User: A tryptophan sits on a helix of this target, among several acidic side chains. What is the protein, and what is the binder?

Model: The target is a Rhizobium type II toxin-antitoxin system toxin of the RelE/ParE family, possibly one domain of it. The binder is a nanobody. All structures and binding outcomes here are computational estimates, and none has been measured.

Target: MVAYRFYARADEAQDKIWSDTVEASGEKPADACILGLHAYLQRLCRDRLIWRRLPQRLAVQRSAYIGRYEHHYVFLREFDSGDLGVMSVLQNV

Starting nanobody: QVQLVESGGGLVQAEGSLRLSCLVSGDIFSNYILGWYRQAPGKQREFVARITASGTATYADSVRGRFTISKDNSKKTLYLQMGSLQPEDTAVYYCRLIGPEIYWGQGTQVTVSS

Predicted structure:
């Protein structure tokens, strides 16, 4: 079993993505974006081979990883349990 | 698997108050976006209130100032405090949750009499 957990900063980012998308495009596109984000995170939990280490110039710690979902970067860590920590989500524009 | 169970509905007089509860069964309550919707007879289901994972609340104009959405992460429960109720608030109220999937409760009836 592998699970993912959001840090508070990642929760805040998810909230903002959803709220901004509702205002711009409506609730259905906002729902789809959030559903897709969680599906992407579940895929990461199933397949460690697609985890990418954060470039050294940007890494604060050795166990940091980066992923990409649509127009967002997802910053990740691995807990000792093997669970995936979602540290933040930043817009890639 | 996630299940949502609403409670707290009933019959109340106009200007009265009710508090609805939605118990969420499942492992990850705090990562989800939660909301209340309602459906009056003969009408489409409409948005009432939502609360984000971080606790930011948003309301439909028709309920702003009268209803308050909140949640208790430790109890995995979503609340809707409804005040100054009017007959127009009569509807089946549903809780909704978005995470890896969209989940709906079965609904709880709220009836406001004059």
């Amino acid at each position: 079993m592998v699970a993912y957990r959001f840090y508070a900063r990642a929760d805040e980012a998810q909230d903002k993505i959803w709220s901004d998308t509702v205002e711009a495009s409506g609730e259905k596109p906002a729902d789809a974006c959030i559903l897709g984000l969680h599906a992407y995170l579940q895929r990461l939990c199933r397949d460690r081979l697609i985890w990418r280490r954060l470039p050294q110039r940007l890494a604060v710690q050795r166990s940091a990883y980066i992923g990409r979902y649509e127009h967002h970067y997802v910053f990740l860590r691995e807990f000792d349990s093997g669970d995936l920590g979602v540290m933040s989500v930043l817009q890639n524009v | 698997q996630v299940q949502l169970v609403e409670s707290g509905g009933g019959l109340v007089q106009a200007e009265g108050s009710l508090r609805l509860s939605c118990l969420v069964s499942g492992d990850i309550f705090s990562n989800y976006i939660l909301g209340w919707y309602r459906q009056a007879p003969g009408k489409q289901r409409e948005f009432v209130a939502r609360i984000t994972a971080s606790g930011t609340a948003t309301y439909a104009d028709s309920v702003r100032g009268r209803f308050t959405i909140s949640k208790d992460n430790s109890k995995k429960t979503l609340y809707l405090q409804m005040g100054s109720l009017q007959p127009e608030d009569t509807a089946v109220y549903y809780c909704r949750l978005i995470g890896p999937e969209i989940y709906w409760g079965q609904g709880t009836q709220v009836t406001v009499s004059s």

Numbering runs sequentially along each chain, with no antibody scheme, making that tryptophan W18. Swaps are always in the nanobody, and each step is compared with the working design, the best so far.

User: The first step is R50Q+I98L. R50 in CDR2 rests on target W18, and I98 in CDR3 on target D31, I34 and L35. Is binding lost?

Model: No, it's predicted to be preserved, and the working design stays. Q50 still meets W18 and L98 keeps I34 and L35, though nanobody N31 leaves target F6 and Q14. Retaining the greasy contacts may be enough.

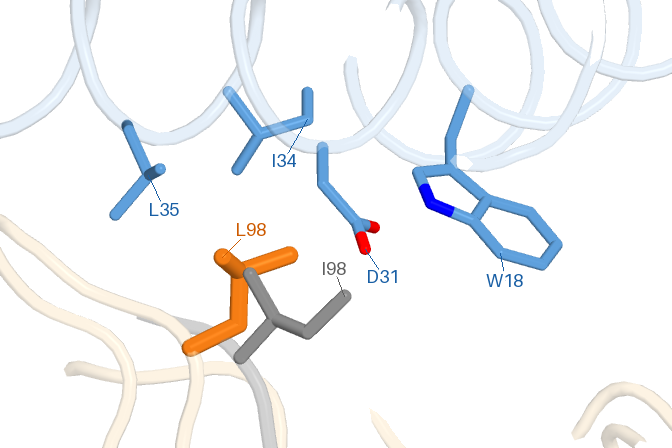
I98L near target D31, I34 and L35, with the old side chain gray, the new one orange and target residues blue. Here and below, any dashes link polar atoms that lie close in one sampled model; the text goes by what most predictions agree on, which may be fewer bonds.

User: I28 in CDR1 has no steady contact, while I102 in CDR3 lies against target D31 and L35. Does I28V+I102V favour binding or disfavour it?

Model: Disfavours it, in the prediction. V28 also lacks a steady contact, and V102 reaches only L35. Valine may cover too little there, although either swap could be responsible.

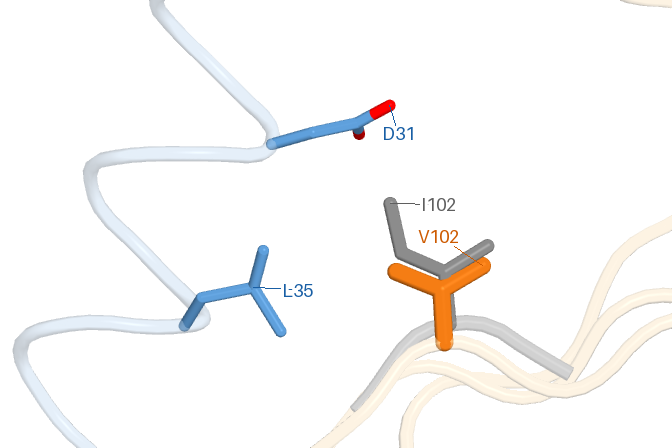
I102V with target D31 and L35.

User: I98 sits on the target's D31, I34 and L35, and P100 on its H38 and Q42. Does binding get worse or better with I98F+P100D?

Model: Much worse, most likely. The model cannot place this variant reliably, so its contacts are unknown. A bulky ring might crowd the helix, or losing proline might loosen CDR3.

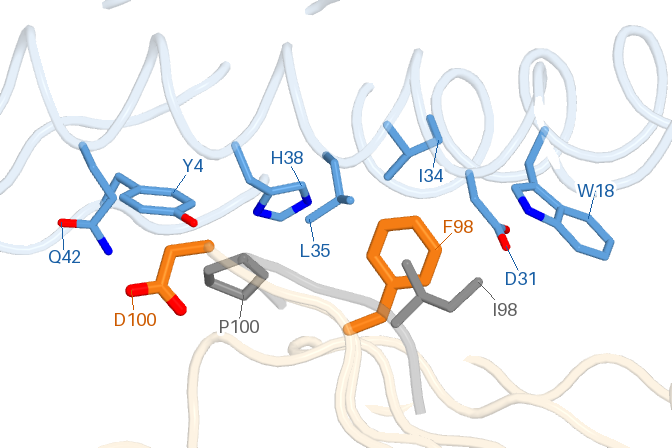
I98F+P100D with target D31, I34, L35, H38 and Q42.

User: Any binding penalty from I102M, replacing the isoleucine on target D31 and L35?

Model: None predicted, and no bonus either, so it isn't kept. M102 touches only L35, suggesting that a long nonpolar side chain can manage without D31.

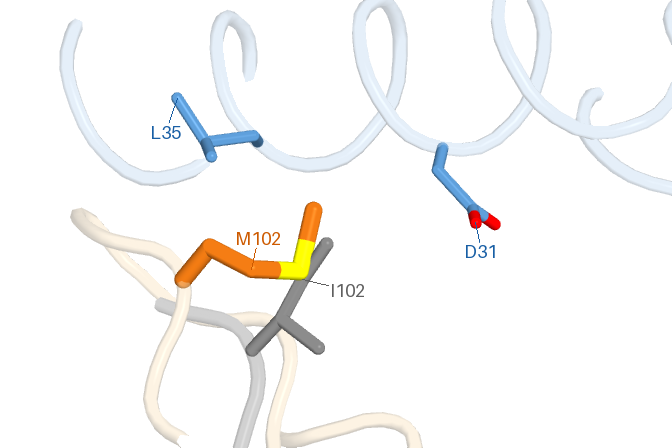
I102M beside target D31 and L35.

User: I33 in CDR1 leans on target W18, and P100 on target H38 and Q42. Is binding lost with I33T+P100D?

Model: Yes, predicted binding declines. The pose shifts, T33 has no steady partner, and D100 only grazes L35 and Q42. Both swaps put polar groups where hydrocarbon met the target, so either may contribute.

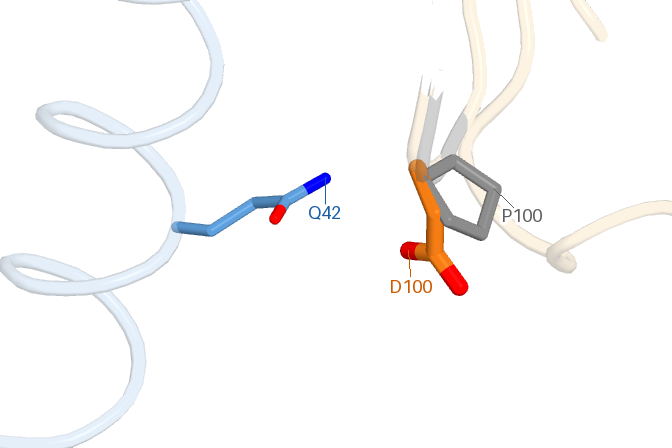
P100D near target Q42, with the old binder laid onto the new pose.

User: T52 in CDR2 hydrogen-bonds to target D15, and I102 contacts target D31 and L35. Does T52H+I102L favour binding or disfavour it?

Model: The prediction disfavours it. No trustworthy pose emerges, so contacts can't explain the result. Histidine may be too large for the threonine's place, but its effect isn't separated from leucine's.

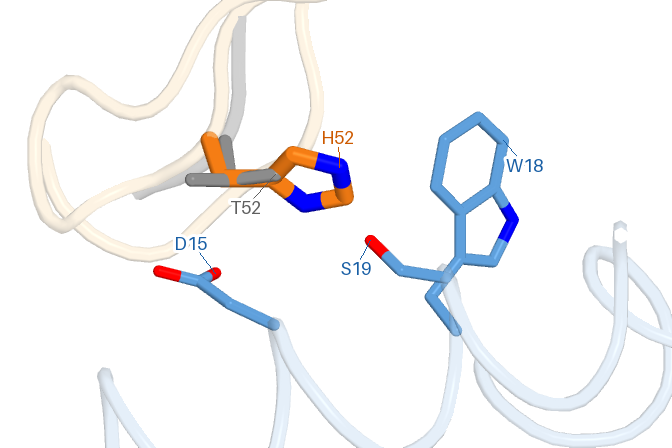
T52H near target D15, W18 and S19, with the variant laid onto the earlier design's pose.

User: I33 touches just W18 on the target. Is binding worse or better with I33L?

Model: Better, most likely, and this becomes the working design. L33 keeps W18 and adds Q14 and D15. Leucine branches farther from the backbone, which probably lets it lie more snugly along this helix.

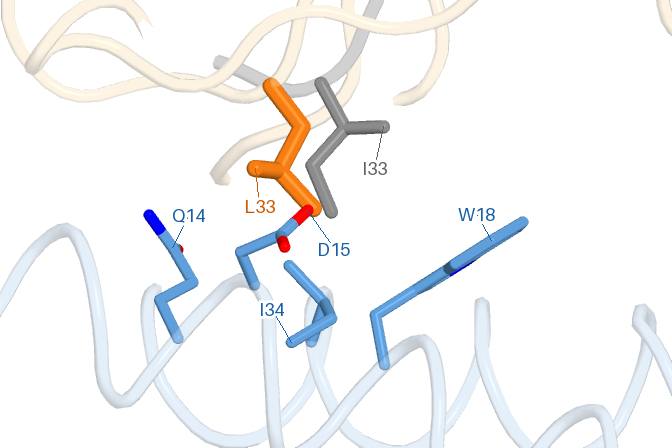
I33L among target Q14, D15, W18 and I34.

User: I98 covers the target's I34 and L35 region, and P100 its H38 region. Any binding penalty from I98Q+P100N?

Model: Yes, a large predicted penalty, with no dependable pose. Polar amides plausibly make poor substitutes for hydrocarbon here, though their individual costs are unknown.

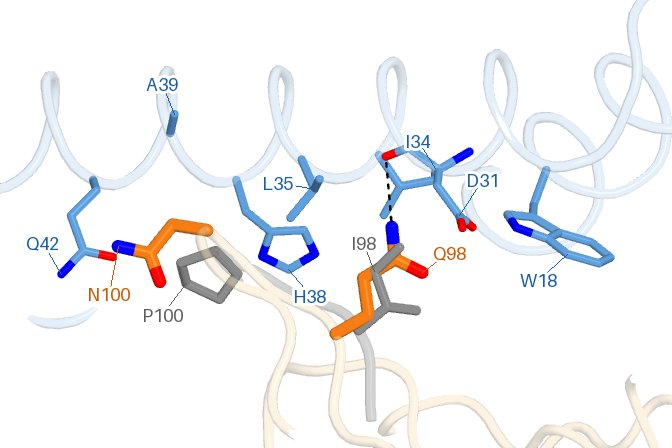
I98Q+P100N with target D31, I34, L35, H38 and Q42.

User: In CDR2, A53 now only brushes target D11, and T58 target D15. Is binding lost with A53V+T58H?

Model: No, a gain is predicted, and both swaps join the working design. V53 hydrogen-bonds to D11 through its backbone, and H58 hydrogen-bonds to D15. Histidine's reach and a better-seated loop could each help engage these acids.

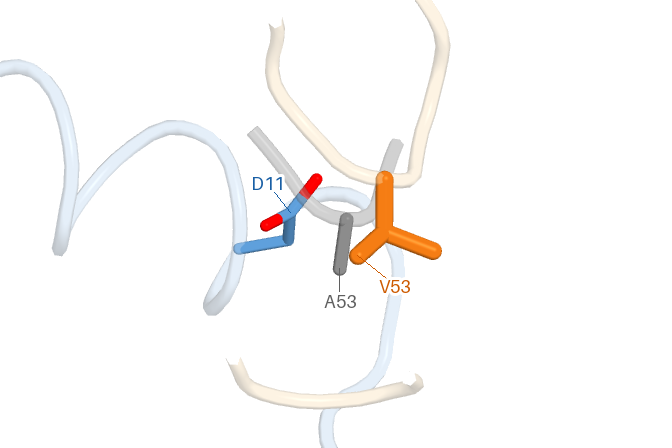
A53V beside target D11.

User: L33 now contacts target Q14, D15, W18 and I34, while I102 still meets target D31 and L35. Does L33R+I102V favour binding or disfavour it?

Model: Strongly disfavours it, as modelled. R33 forms a salt bridge with D15 but gives up W18 and I34, and V102 keeps only L35. The charge pair apparently cannot repay the combined loss of packing.

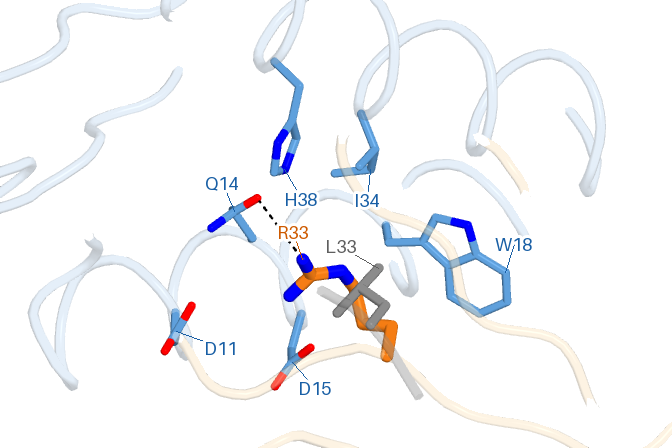
L33R with target Q14, D15, W18 and I34.

User: In CDR3, G99 skims target I34, L35 and H38, and E101 skims L35. Does binding get worse or better with G99L+E101T?

Model: Worse, most likely. L99 reaches H38 and T101 still skims L35, but nanobody P100 loses H38 and L33 loses I34. The loop may need glycine's flexibility, though neither swap is tested alone.

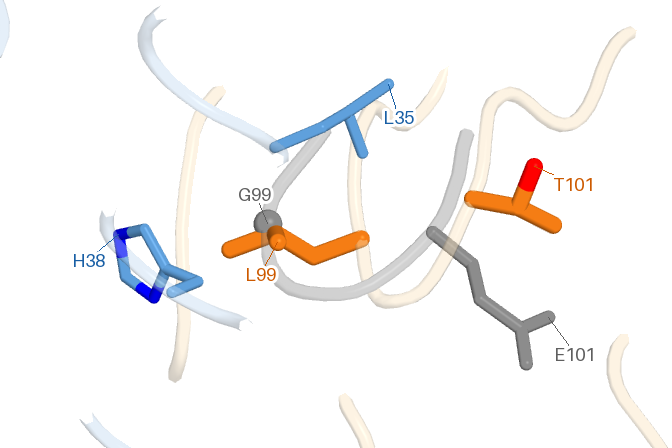
G99L+E101T near target L35 and H38.

User: Nanobody N31 in CDR1 now packs against target Y4 and F6 and hydrogen-bonds to their backbone, while its own backbone bonds to Q14 and H38. I98 covers target D31, I34 and L35. Any binding penalty from N31D+I98V?

Model: Yes, a heavy one is predicted. The new aspartate makes only glancing contact with Y4, R5, F6 and H38, and V98 retains just I34. A charge beside aromatic rings and a shorter side chain on the helix could both hurt.

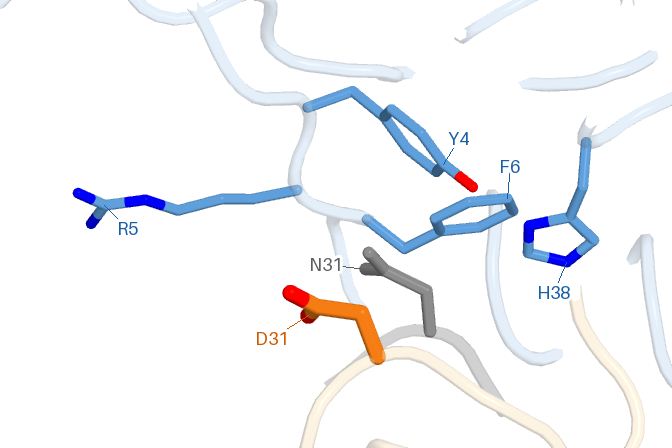
N31D with target Y4, R5, F6 and H38.

User: L33 lies across target Q14, D15, W18 and I34, and H58 bonds to D15. Is binding lost with L33Q+H58R?

Model: Yes, computed binding declines. Q33 keeps only W18. R58 moves to W18 and a salt bridge with target E27, while the nanobody's framework Y37 loses E27. The new bridge seems to displace existing contacts more than add to them.

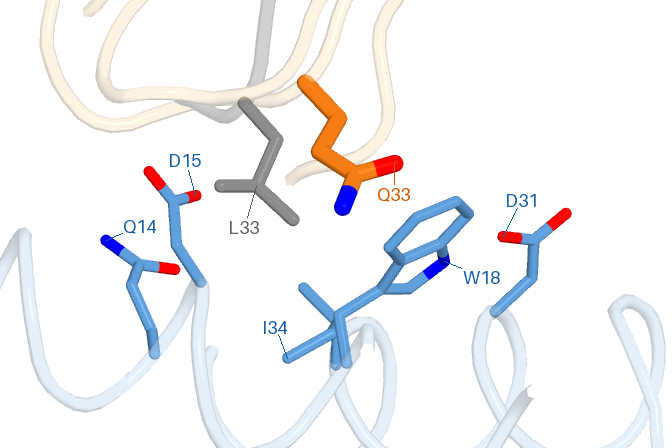
L33Q among target Q14, D15, W18 and I34.

User: Does I102S, replacing the isoleucine against target D31 and L35, favour binding or disfavour it?

Model: It's predicted to disfavour it sharply. S102 hardly reaches L35. Since methionine was tolerated without D31, the likely cost is losing nonpolar cover over L35.

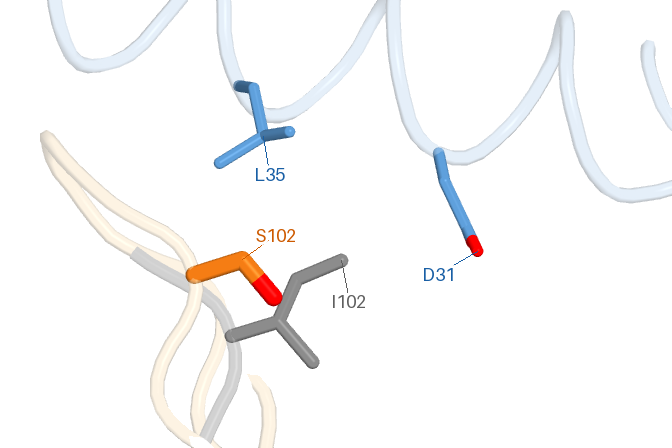
I102S near target D31 and L35.

User: N31 bonds to the target strand at Y4 and F6, and I98 sits on target D31, I34 and L35. Is binding worse or better with N31I+I98L?

Model: Better, most likely, and both enter the working design. I31 packs against Y4, R5, F6 and H38, keeping its backbone bonds to Q14 and H38. L98 holds the same partners as isoleucine, though P100 loses target Q42. Nonpolar contact with the rings plausibly outweighs asparagine's hydrogen bonds, but neither swap is isolated.

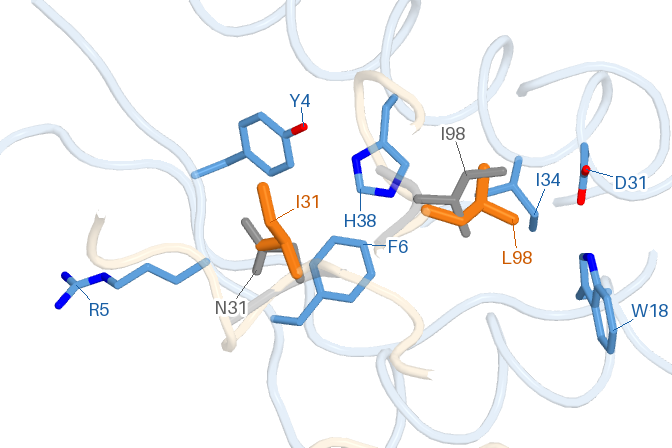
N31I+I98L with target Y4, R5, F6, D31, I34 and H38.

User: T56 in CDR2 hydrogen-bonds to target E12, and P100 rests on target H38. Any binding penalty from T56I+P100D?

Model: Yes, a large one in the model. I56 touches E12 without the hydrogen bond, D100 merely grazes L35, and nanobody I31 loses F6, Q14 and H38. Removing the hydroxyl or the proline may unsettle the wider interface.

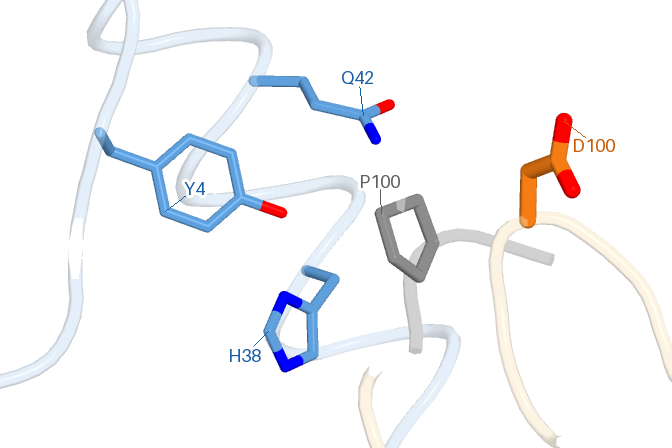
P100D with target Y4, H38 and Q42.

User: S30 in CDR1 brushes target F6, while T52 now bonds to target E12 and packs against E12 and D15. Is binding lost with S30R+T52L?

Model: Yes, it's expected to decline. R30 gains a salt bridge with D11 and a bond to the F6 backbone, but L52 leaves E12 and lies on D15 and W18. Losing threonine's hydroxyl among the acids may outweigh those gains.

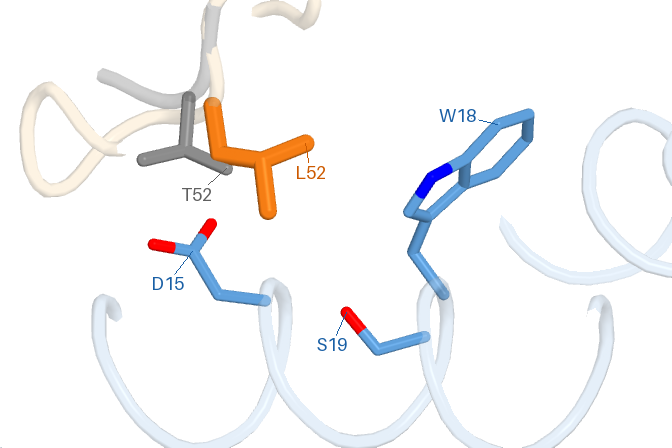
T52L near target D15, W18 and S19, with the old binder laid onto the new pose.

User: Which design comes out best overall?

Model: The one carrying N31I+I33L+A53V+T58H+I98L. Its predicted binding is far better than the starting nanobody's, and its interface is modelled with confidence.

Final nanobody: QVQLVESGGGLVQAEGSLRLSCLVSGDIFSIYLLGWYRQAPGKQREFVARITVSGTAHYADSVRGRFTISKDNSKKTLYLQMGSLQPEDTAVYYCRLLGPEIYWGQGTQVTVSS

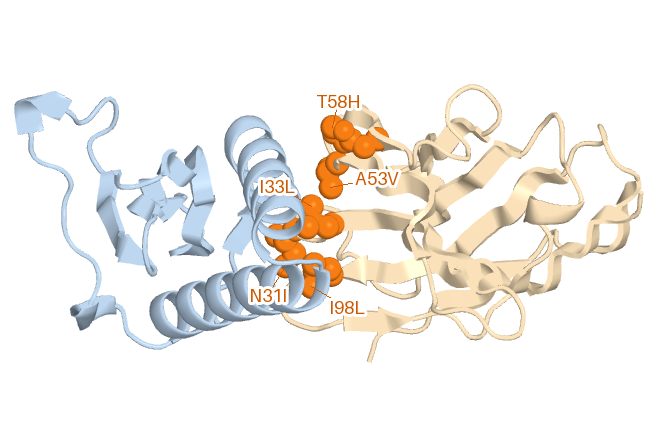
The whole final complex, with the target pale blue, the binder pale orange and side chains that differ from the start as orange spheres.

User: What does this target want from a binder?

Model: The predictions favour nonpolar side chains on its aromatic and aliphatic surfaces. Nanobody I31 covers target Y4, F6 and H38, and L33 lies by W18. In CDR3, leucine or isoleucine at 98 covers target I34 and L35, P100 meets H38, and position 102 suits isoleucine or methionine against L35. The clearest evidence is at 33 and 102, where swaps were tested alone.

The target's acids appear to want hydrogen-bond donors and well-placed positive charges. In CDR2, T52, S54, T56, H58, R50 and the V53 backbone engage target D11, E12 and D15. Nanobody Y37 bonds to target E27, and R96 pairs with target D31.

The predictions argue against serine at 102. Less certainly, since these swaps came in pairs, they discourage aspartate at 31, polar or charged residues at 33, phenylalanine, glutamine or valine at 98, replacing G99 or P100, and removing the hydroxyls at 52 and 56. They also disfavour variants that gain a salt bridge at the expense of existing packing or hydrogen bonds.